A glycine near the start of a helix marks this site on the target, a DUF2188 domain-containing protein. Having no side chain, it leaves the backbone exposed to a 94-residue minibinder.

Target: MNKDNCIYVIHKDGKRWEKTGRKIAYLKIGAAKSVITAECNDYAYDAVRHLDYCAPQRSDEFKKAFDEEFKRFEIVEYVPKTK

Starting binder: SPNEEQEEINLLRGKPLLSVIKERGVSAETFKKVGKRLAEKAGPTAEDIIEEAEEIADAIANGEEVTAEDLADGVGALPDPEQAAREALAVLLQ

Predicted structure:
């Protein structure tokens, strides 16, 4: 299937990130990145919900919240050992 | 509350997509078309959206469980998640 058999695990604040109903490992790095982006979008939307903006994704407050949360995540690649 | 907000996100984004996938027996190839369509609007994250769709498509092809949460995360990565969910649904219903 996957030639390299690599898996990608999301860490938050240096620890494996386990969210209810989600996978803890991904076969494609873009899948893991998409999960992180979705989480950071939701976090940033919540942070600015008190603001009455037509396009909240363009606010400085949204971008700041997104970037602050995004920095907490890291993708760790696990490579199969000789097999 | 955070739990109620997450349930609302799943209801609006993930569950409608899952419902169509299960009811129509959507193929892996059809789901890859969803990914390509959404990637056209993703900008810098287009490759990530394609790879997310491919991971879901592989799960479909292998008979593995696809969850409303996985689908919600896929559209949630786009700049306008509600519009992305509507577009994904439209492609699935063609």
């Amino acid at each position: 299937m996957n030639k390299d058999n690599c898996i990608y695990v999301i860490h938050k604040d240096g620890k494996r990130w386990e969210k209810t109903g989600r996978k803890i490992a991904y076969l494609k790095i873009g899948a893991a990145k998409s999960v992180i982006t979705a989480e950071c979008n939701d976090y940033a939307y919540d942070a600015v919900r008190h603001l009455d903006y037509c396009a909240p994704q363009r606010s400085d407050e949204f971008k700041k919240a997104f970037d602050e949360e995004f920095k907490r995540f890291e993708i760790v690649e696990y490579v199969p050992k000789t097999k | 509350s955070p739990n109620e907000e997450q349930e609302e996100i799943n209801l609006l984004r993930g569950k409608p997509l899952l419902s169509v996938i299960k009811e129509r027996g959507v193929s892996a190839e059809t789901f890859k078309k969803v990914g390509k369509r959404l990637a056209e609007k993703a900008g810098p994250t287009a490759e990530d959206i394609i790879e997310e769709a491919e991971e879901i498509a592989d799960a479909i092809a292998n008979g593995e469980e696809v969850t409303a949460e996985d689908l919600a995360d896929g559209v949630g990565a786009l700049p306008d998640p509600e519009q992305a969910a509507r577009e994904a649904l439209a492609v699935l219903l063609q």

Nothing here is measured: all structures and outcomes are computed predictions. Each mutant is built on and compared with the current lead, initially the starting binder.

## Mutant 1: E5T/E51D/E52L/D70E

E5T/E51D/E52L/D70E is expected to weaken the complex greatly. In the lead, binder E51 hydrogen-bonds to the backbone of that target glycine, G30, and binder E52 rests on target A31 and S34. The mutant has no reliable placement, and no single swap can be blamed.

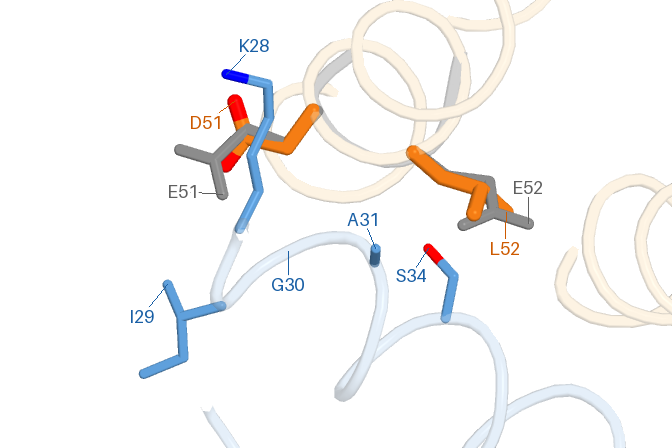
E51D/E52L overlaid on the earlier pose, with old side chains gray, new ones orange and target residues, including G30, A31 and S34, blue. Throughout, dashed lines are the polar contacts of just the one model drawn; a bond that most other predictions lack is treated as absent in the text.

## Mutant 2: D48N/E69H/D70W/G76L

Judged against the current lead, the predicted hold of D48N/E69H/D70W/G76L is far looser. Three acids disappear, including binder D48 beside target K33 and binder E69 beside target R22. Lost charge pairing or added bulk could be responsible, but the docking is too uncertain to tell.

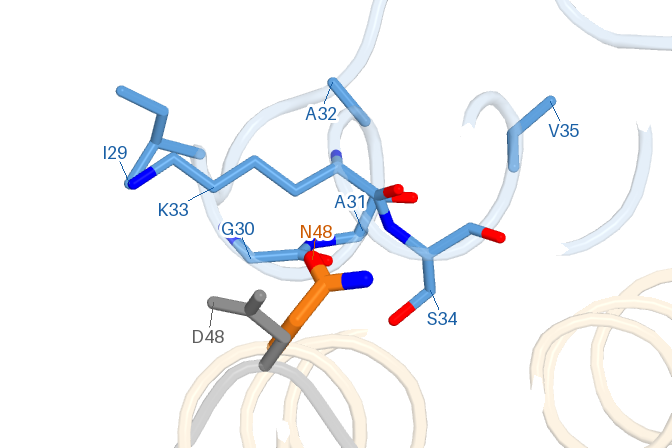
D48N overlaid on the earlier pose, near target G30, K33 and S34.

## Mutant 3: E5S

The predicted affinity of E5S comes out ahead, making it the current lead. Binder E5, in a loop, sits near target D46, so neutral serine plausibly relieves repulsion. It only grazes target D46 and R49, but binder E4 and Q6 gain backbone hydrogen bonds to target R49 and D46, respectively. Q6 also meets target Y45, while binder D73 loses its packing against target R22.

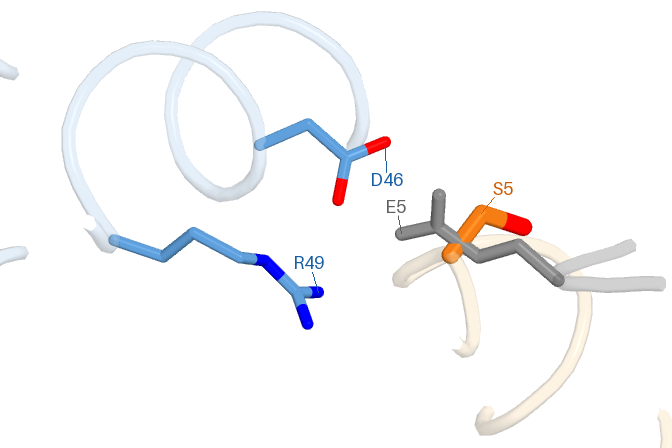
E5S beside target D46 and R49.

## Mutant 4: G76I

The binder bearing G76I is predicted to fall far behind the current lead. Binder G76, in helix 5, makes a backbone hydrogen bond to target N41. A branched side chain may prevent that close approach, and no dependable pose emerges.

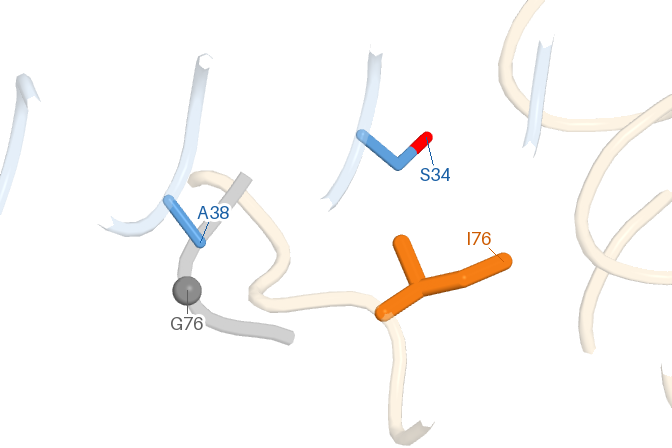
G76I overlaid on the earlier pose, near target S34 and A38.

## Mutant 5: Q6V/E7Y/D48W/I49A

Q6V/E7Y/D48W/I49A is expected to weaken the complex sharply. Binder helix 1 loses Q6's contacts and E7's salt bridge to target R22. The binder docks differently, with W48 against target K33, I36 and F70, which apparently does not compensate.

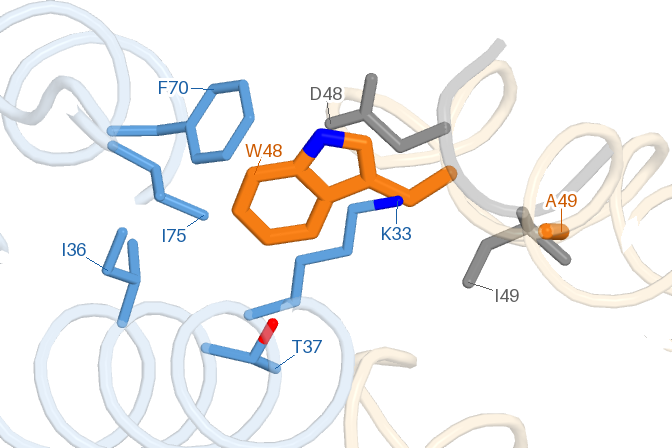
D48W/I49A near target K33, I36 and F70, with the old binder overlaid on the new pose.

## Mutant 6: E52L

Against the current lead, the modelled grip of E52L is much looser. Binder E52, in helix 4, lies against target A31 and S34. Leucine looks chemically reasonable beside alanine, yet the mutant finds no convincing position. The contacts do not explain why.

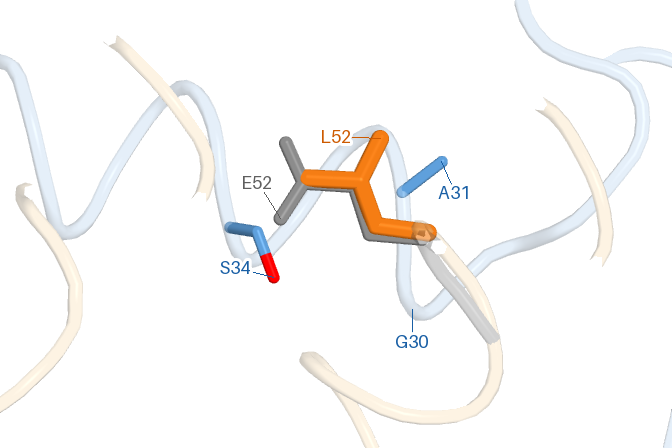
E52L overlaid on the earlier pose, near target A31 and S34.

## Mutant 7: Q6L/E7Q/N10H/A77T

The computed affinity of Q6L/E7Q/N10H/A77T comes out far behind. In the lead, binder Q6, E7 and N10 make polar contacts with target D46, R22 and D42, while binder A77 nestles against target S34, T37 and A38. Disrupted polar contacts or crowding by threonine could explain the uncertain docking.

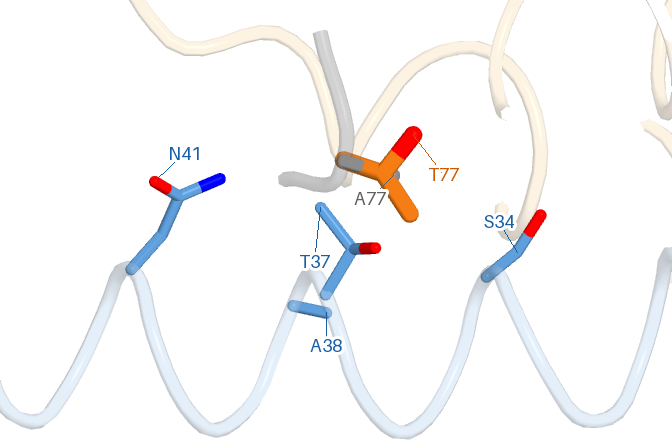
A77T beside target S34, T37, A38 and N41.

## Mutant 8: T45N/E51D/E52L/D70E

The binder bearing T45N/E51D/E52L/D70E is predicted to outperform the current lead and replaces it, carrying E5S forward. The shorter binder D51 keeps the hydrogen bond to target G30 and adds contact with target A31. Binder L52 covers target A31 and S34, while binder N45 and E70 only brush the surface. Binder E55 gains packing against target K28, and binder E4 and Q6 lose some contacts.

Context matters: E52L fares badly alone, and mutant 1 shares three of these swaps, differing only in having threonine at binder positions 5 and 45. The gain belongs to the combination, and the contacts do not account for the reversal.

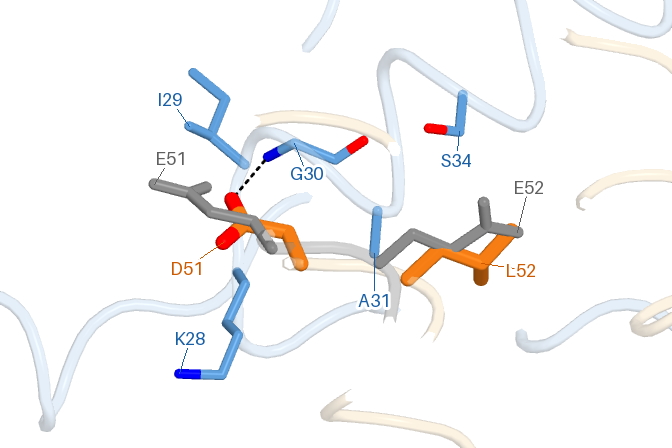
E51D/E52L beside target K28, G30, A31 and S34.

## Mutant 9: D51H

D51H is expected to weaken the complex severely. Binder D51 bonds to the backbone at target G30, near a helix start, where free amide groups suit an acidic partner. Histidine's bulkier, largely neutral ring probably fills that role poorly, and the binder cannot be placed reliably.

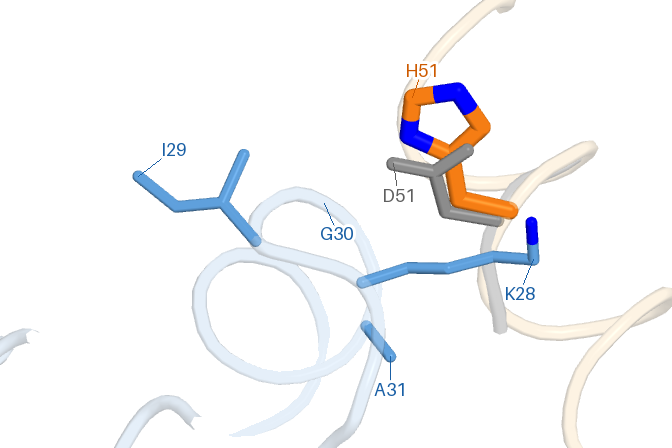
D51H overlaid on the earlier pose, near target K28, G30 and A31.

## Mutant 10: D48I/L52F/E54Y/E70L

Compared with the current lead, D48I/L52F/E54Y/E70L has a far looser predicted hold. Three acids go, including binder E54, which salt-bridges target K28, and a large ring replaces the leucine facing target A31. With no settled pose, the effects of charge and size remain unclear.

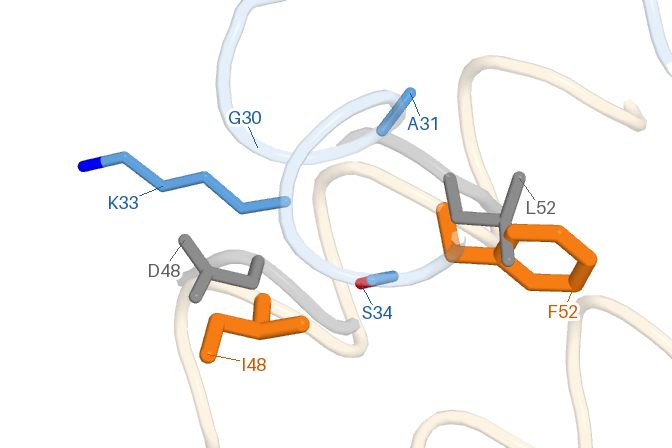
D48I/L52F overlaid on the earlier pose, near target G30, A31, K33 and S34.

## Mutant 11: L52I/E55D/Q83N/V91E

In predicted affinity, L52I/E55D/Q83N/V91E trails the current lead by a wide margin. Binder E55 lies along target Y26, L27, K28 and A31, hydrogen-bonding to the L27 and K28 backbone. Aspartate, one carbon shorter, makes only a salt bridge to target K28. Binder I52 keeps leucine's partners, and binder positions 83 and 91 make no lasting contact, so lost reach at 55 is the likeliest cause, though it is not tested alone.

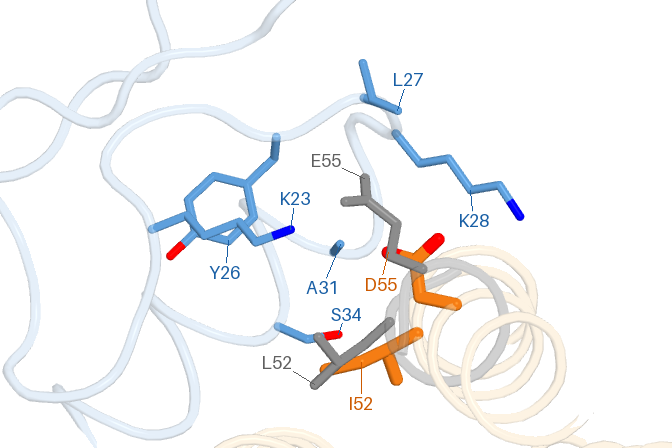
E55D/L52I beside target Y26, L27, K28, A31 and S34.

## Mutant 12: D51Q/E55D/E69Q/E70G

The binder bearing D51Q/E55D/E69Q/E70G is modelled to perform far below the current lead. The swaps alter both acids that bond to the backbone around target K28 and G30, and neutralize binder E69 beside target R22. Any of these could contribute to the poorly defined docking.

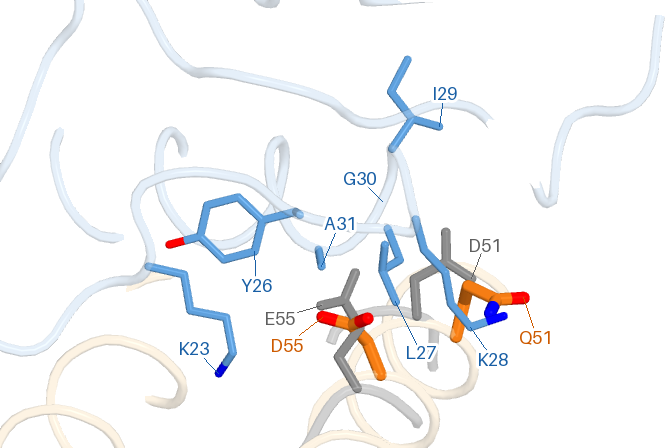
E55D/D51Q overlaid on the earlier pose, near target L27, K28 and G30.

## Mutant 13: D48E/E55D/T67A/L78P

D48E/E55D/T67A/L78P is expected to leave the complex much weaker. Charge is conserved, yet no trustworthy pose results, suggesting that geometry matters. Binder E55 is shortened again, alanine cannot reproduce binder T67's hydrogen bond to the target G21 backbone, and proline may constrain a binder loop.

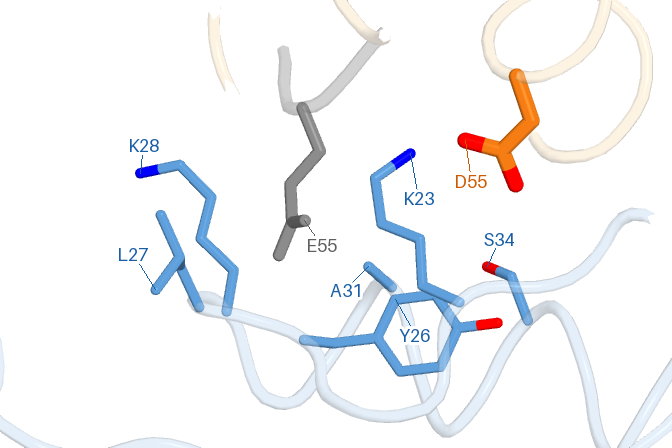
E55D overlaid on the earlier pose, near target Y26, L27 and K28.

## Mutant 14: L52M/E54R/E69D/D73G

Judged against the current lead, the computed hold of L52M/E54R/E69D/D73G is much looser. Binder E54 and D73 give up their salt bridges to target K28 and R22, and binder D69 no longer reaches R22. Binder M52 retains leucine's contacts, which points toward lost charge pairing, although reduced packing at binder positions 67 and 73 may contribute.

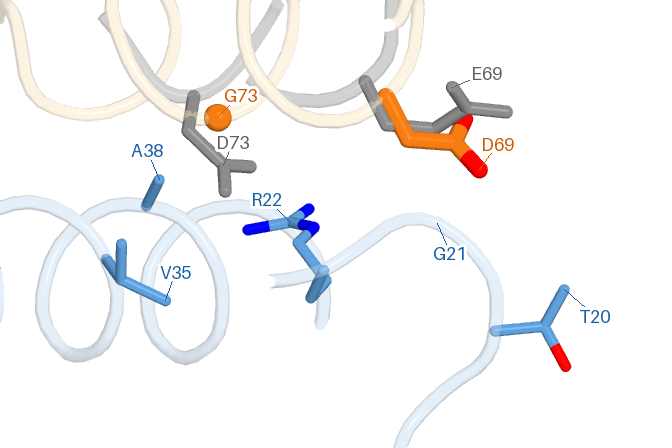
E69D/D73G beside target G21, R22, V35 and A38.

## Mutant 15: N45T/E54H/E70P/D73H

The predicted affinity of N45T/E54H/E70P/D73H comes out far behind. Histidines replace the same two salt-bridging acids, proline may distort binder helix 5, and position 45 reverts to threonine. The placement is too doubtful to separate these effects.

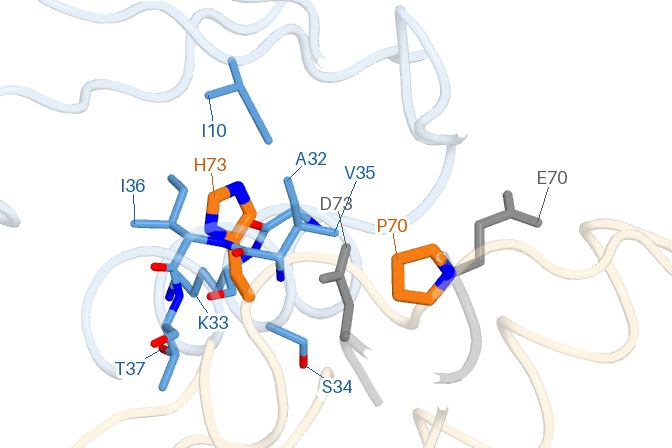
D73H/E70P overlaid on the earlier pose, with target K33, S34, V35 and T37.

## Mutant 16: D48Y/E54Y/E70M/G76F

The binder bearing D48Y/E54Y/E70M/G76F is predicted to underperform the current lead heavily. Aromatic rings replace the acids beside target K33 and K28 and the glycine beside target N41. No clear pose emerges, as with every other enlargement of binder G76.

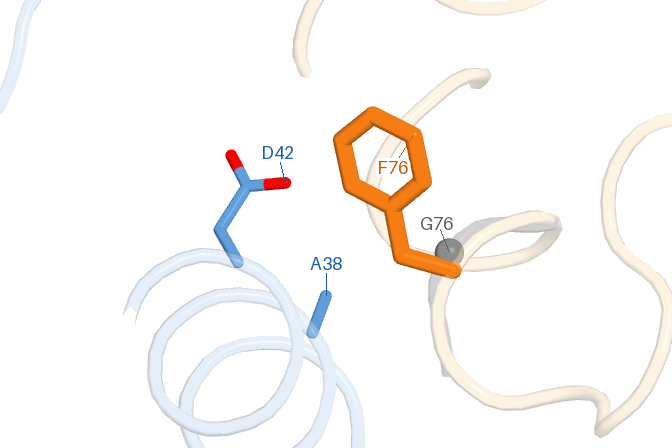
G76F overlaid on the earlier pose, near target A38 and D42.

## What the target wants

The best design is mutant 8, carrying E5S/T45N/E51D/E52L/D70E. It is predicted to bind far better than the start, with a confidently modelled interface.

Final binder: SPNESQEEINLLRGKPLLSVIKERGVSAETFKKVGKRLAEKAGPNAEDIIDLAEEIADAIANGEEVTAEELADGVGALPDPEQAAREALAVLLQ

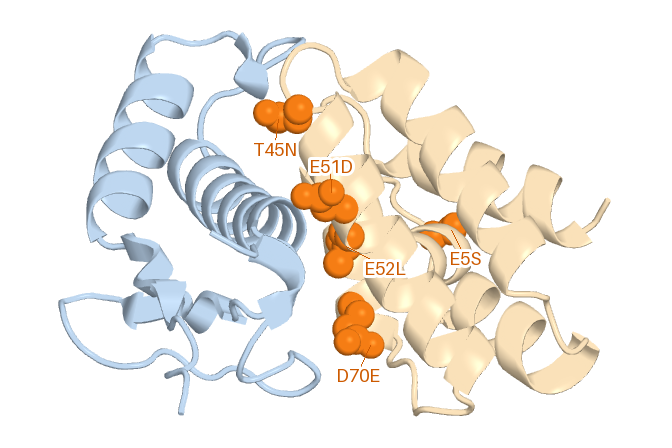
The final complex, with the target pale blue, the binder pale orange and side chains that differ from the start as orange spheres.

The predictions favor an acidic binder face with side chains of the right length. On helix 4, D51 and the longer E55 bond to the target backbone at G30 and at L27 and K28, while binder E54 pairs with target K28. Binder D48 lies against target G30 and K33. Binder L52 covers target A31 and S34, but is favored only alongside its companion swaps.

In and around helix 5, the predictions favor binder T67's hydroxyl beside target G21, acids at binder 69 and 73 facing target R22, and small residues at binder 76 and 77 against the target helix. At binder position 5, near target D46, they prefer serine to glutamate. They disfavor bulk at binder 76 and histidine at 51 and, on the evidence of combined swaps only, replacing D48, shortening E55 or removing the acids at 54 and 73.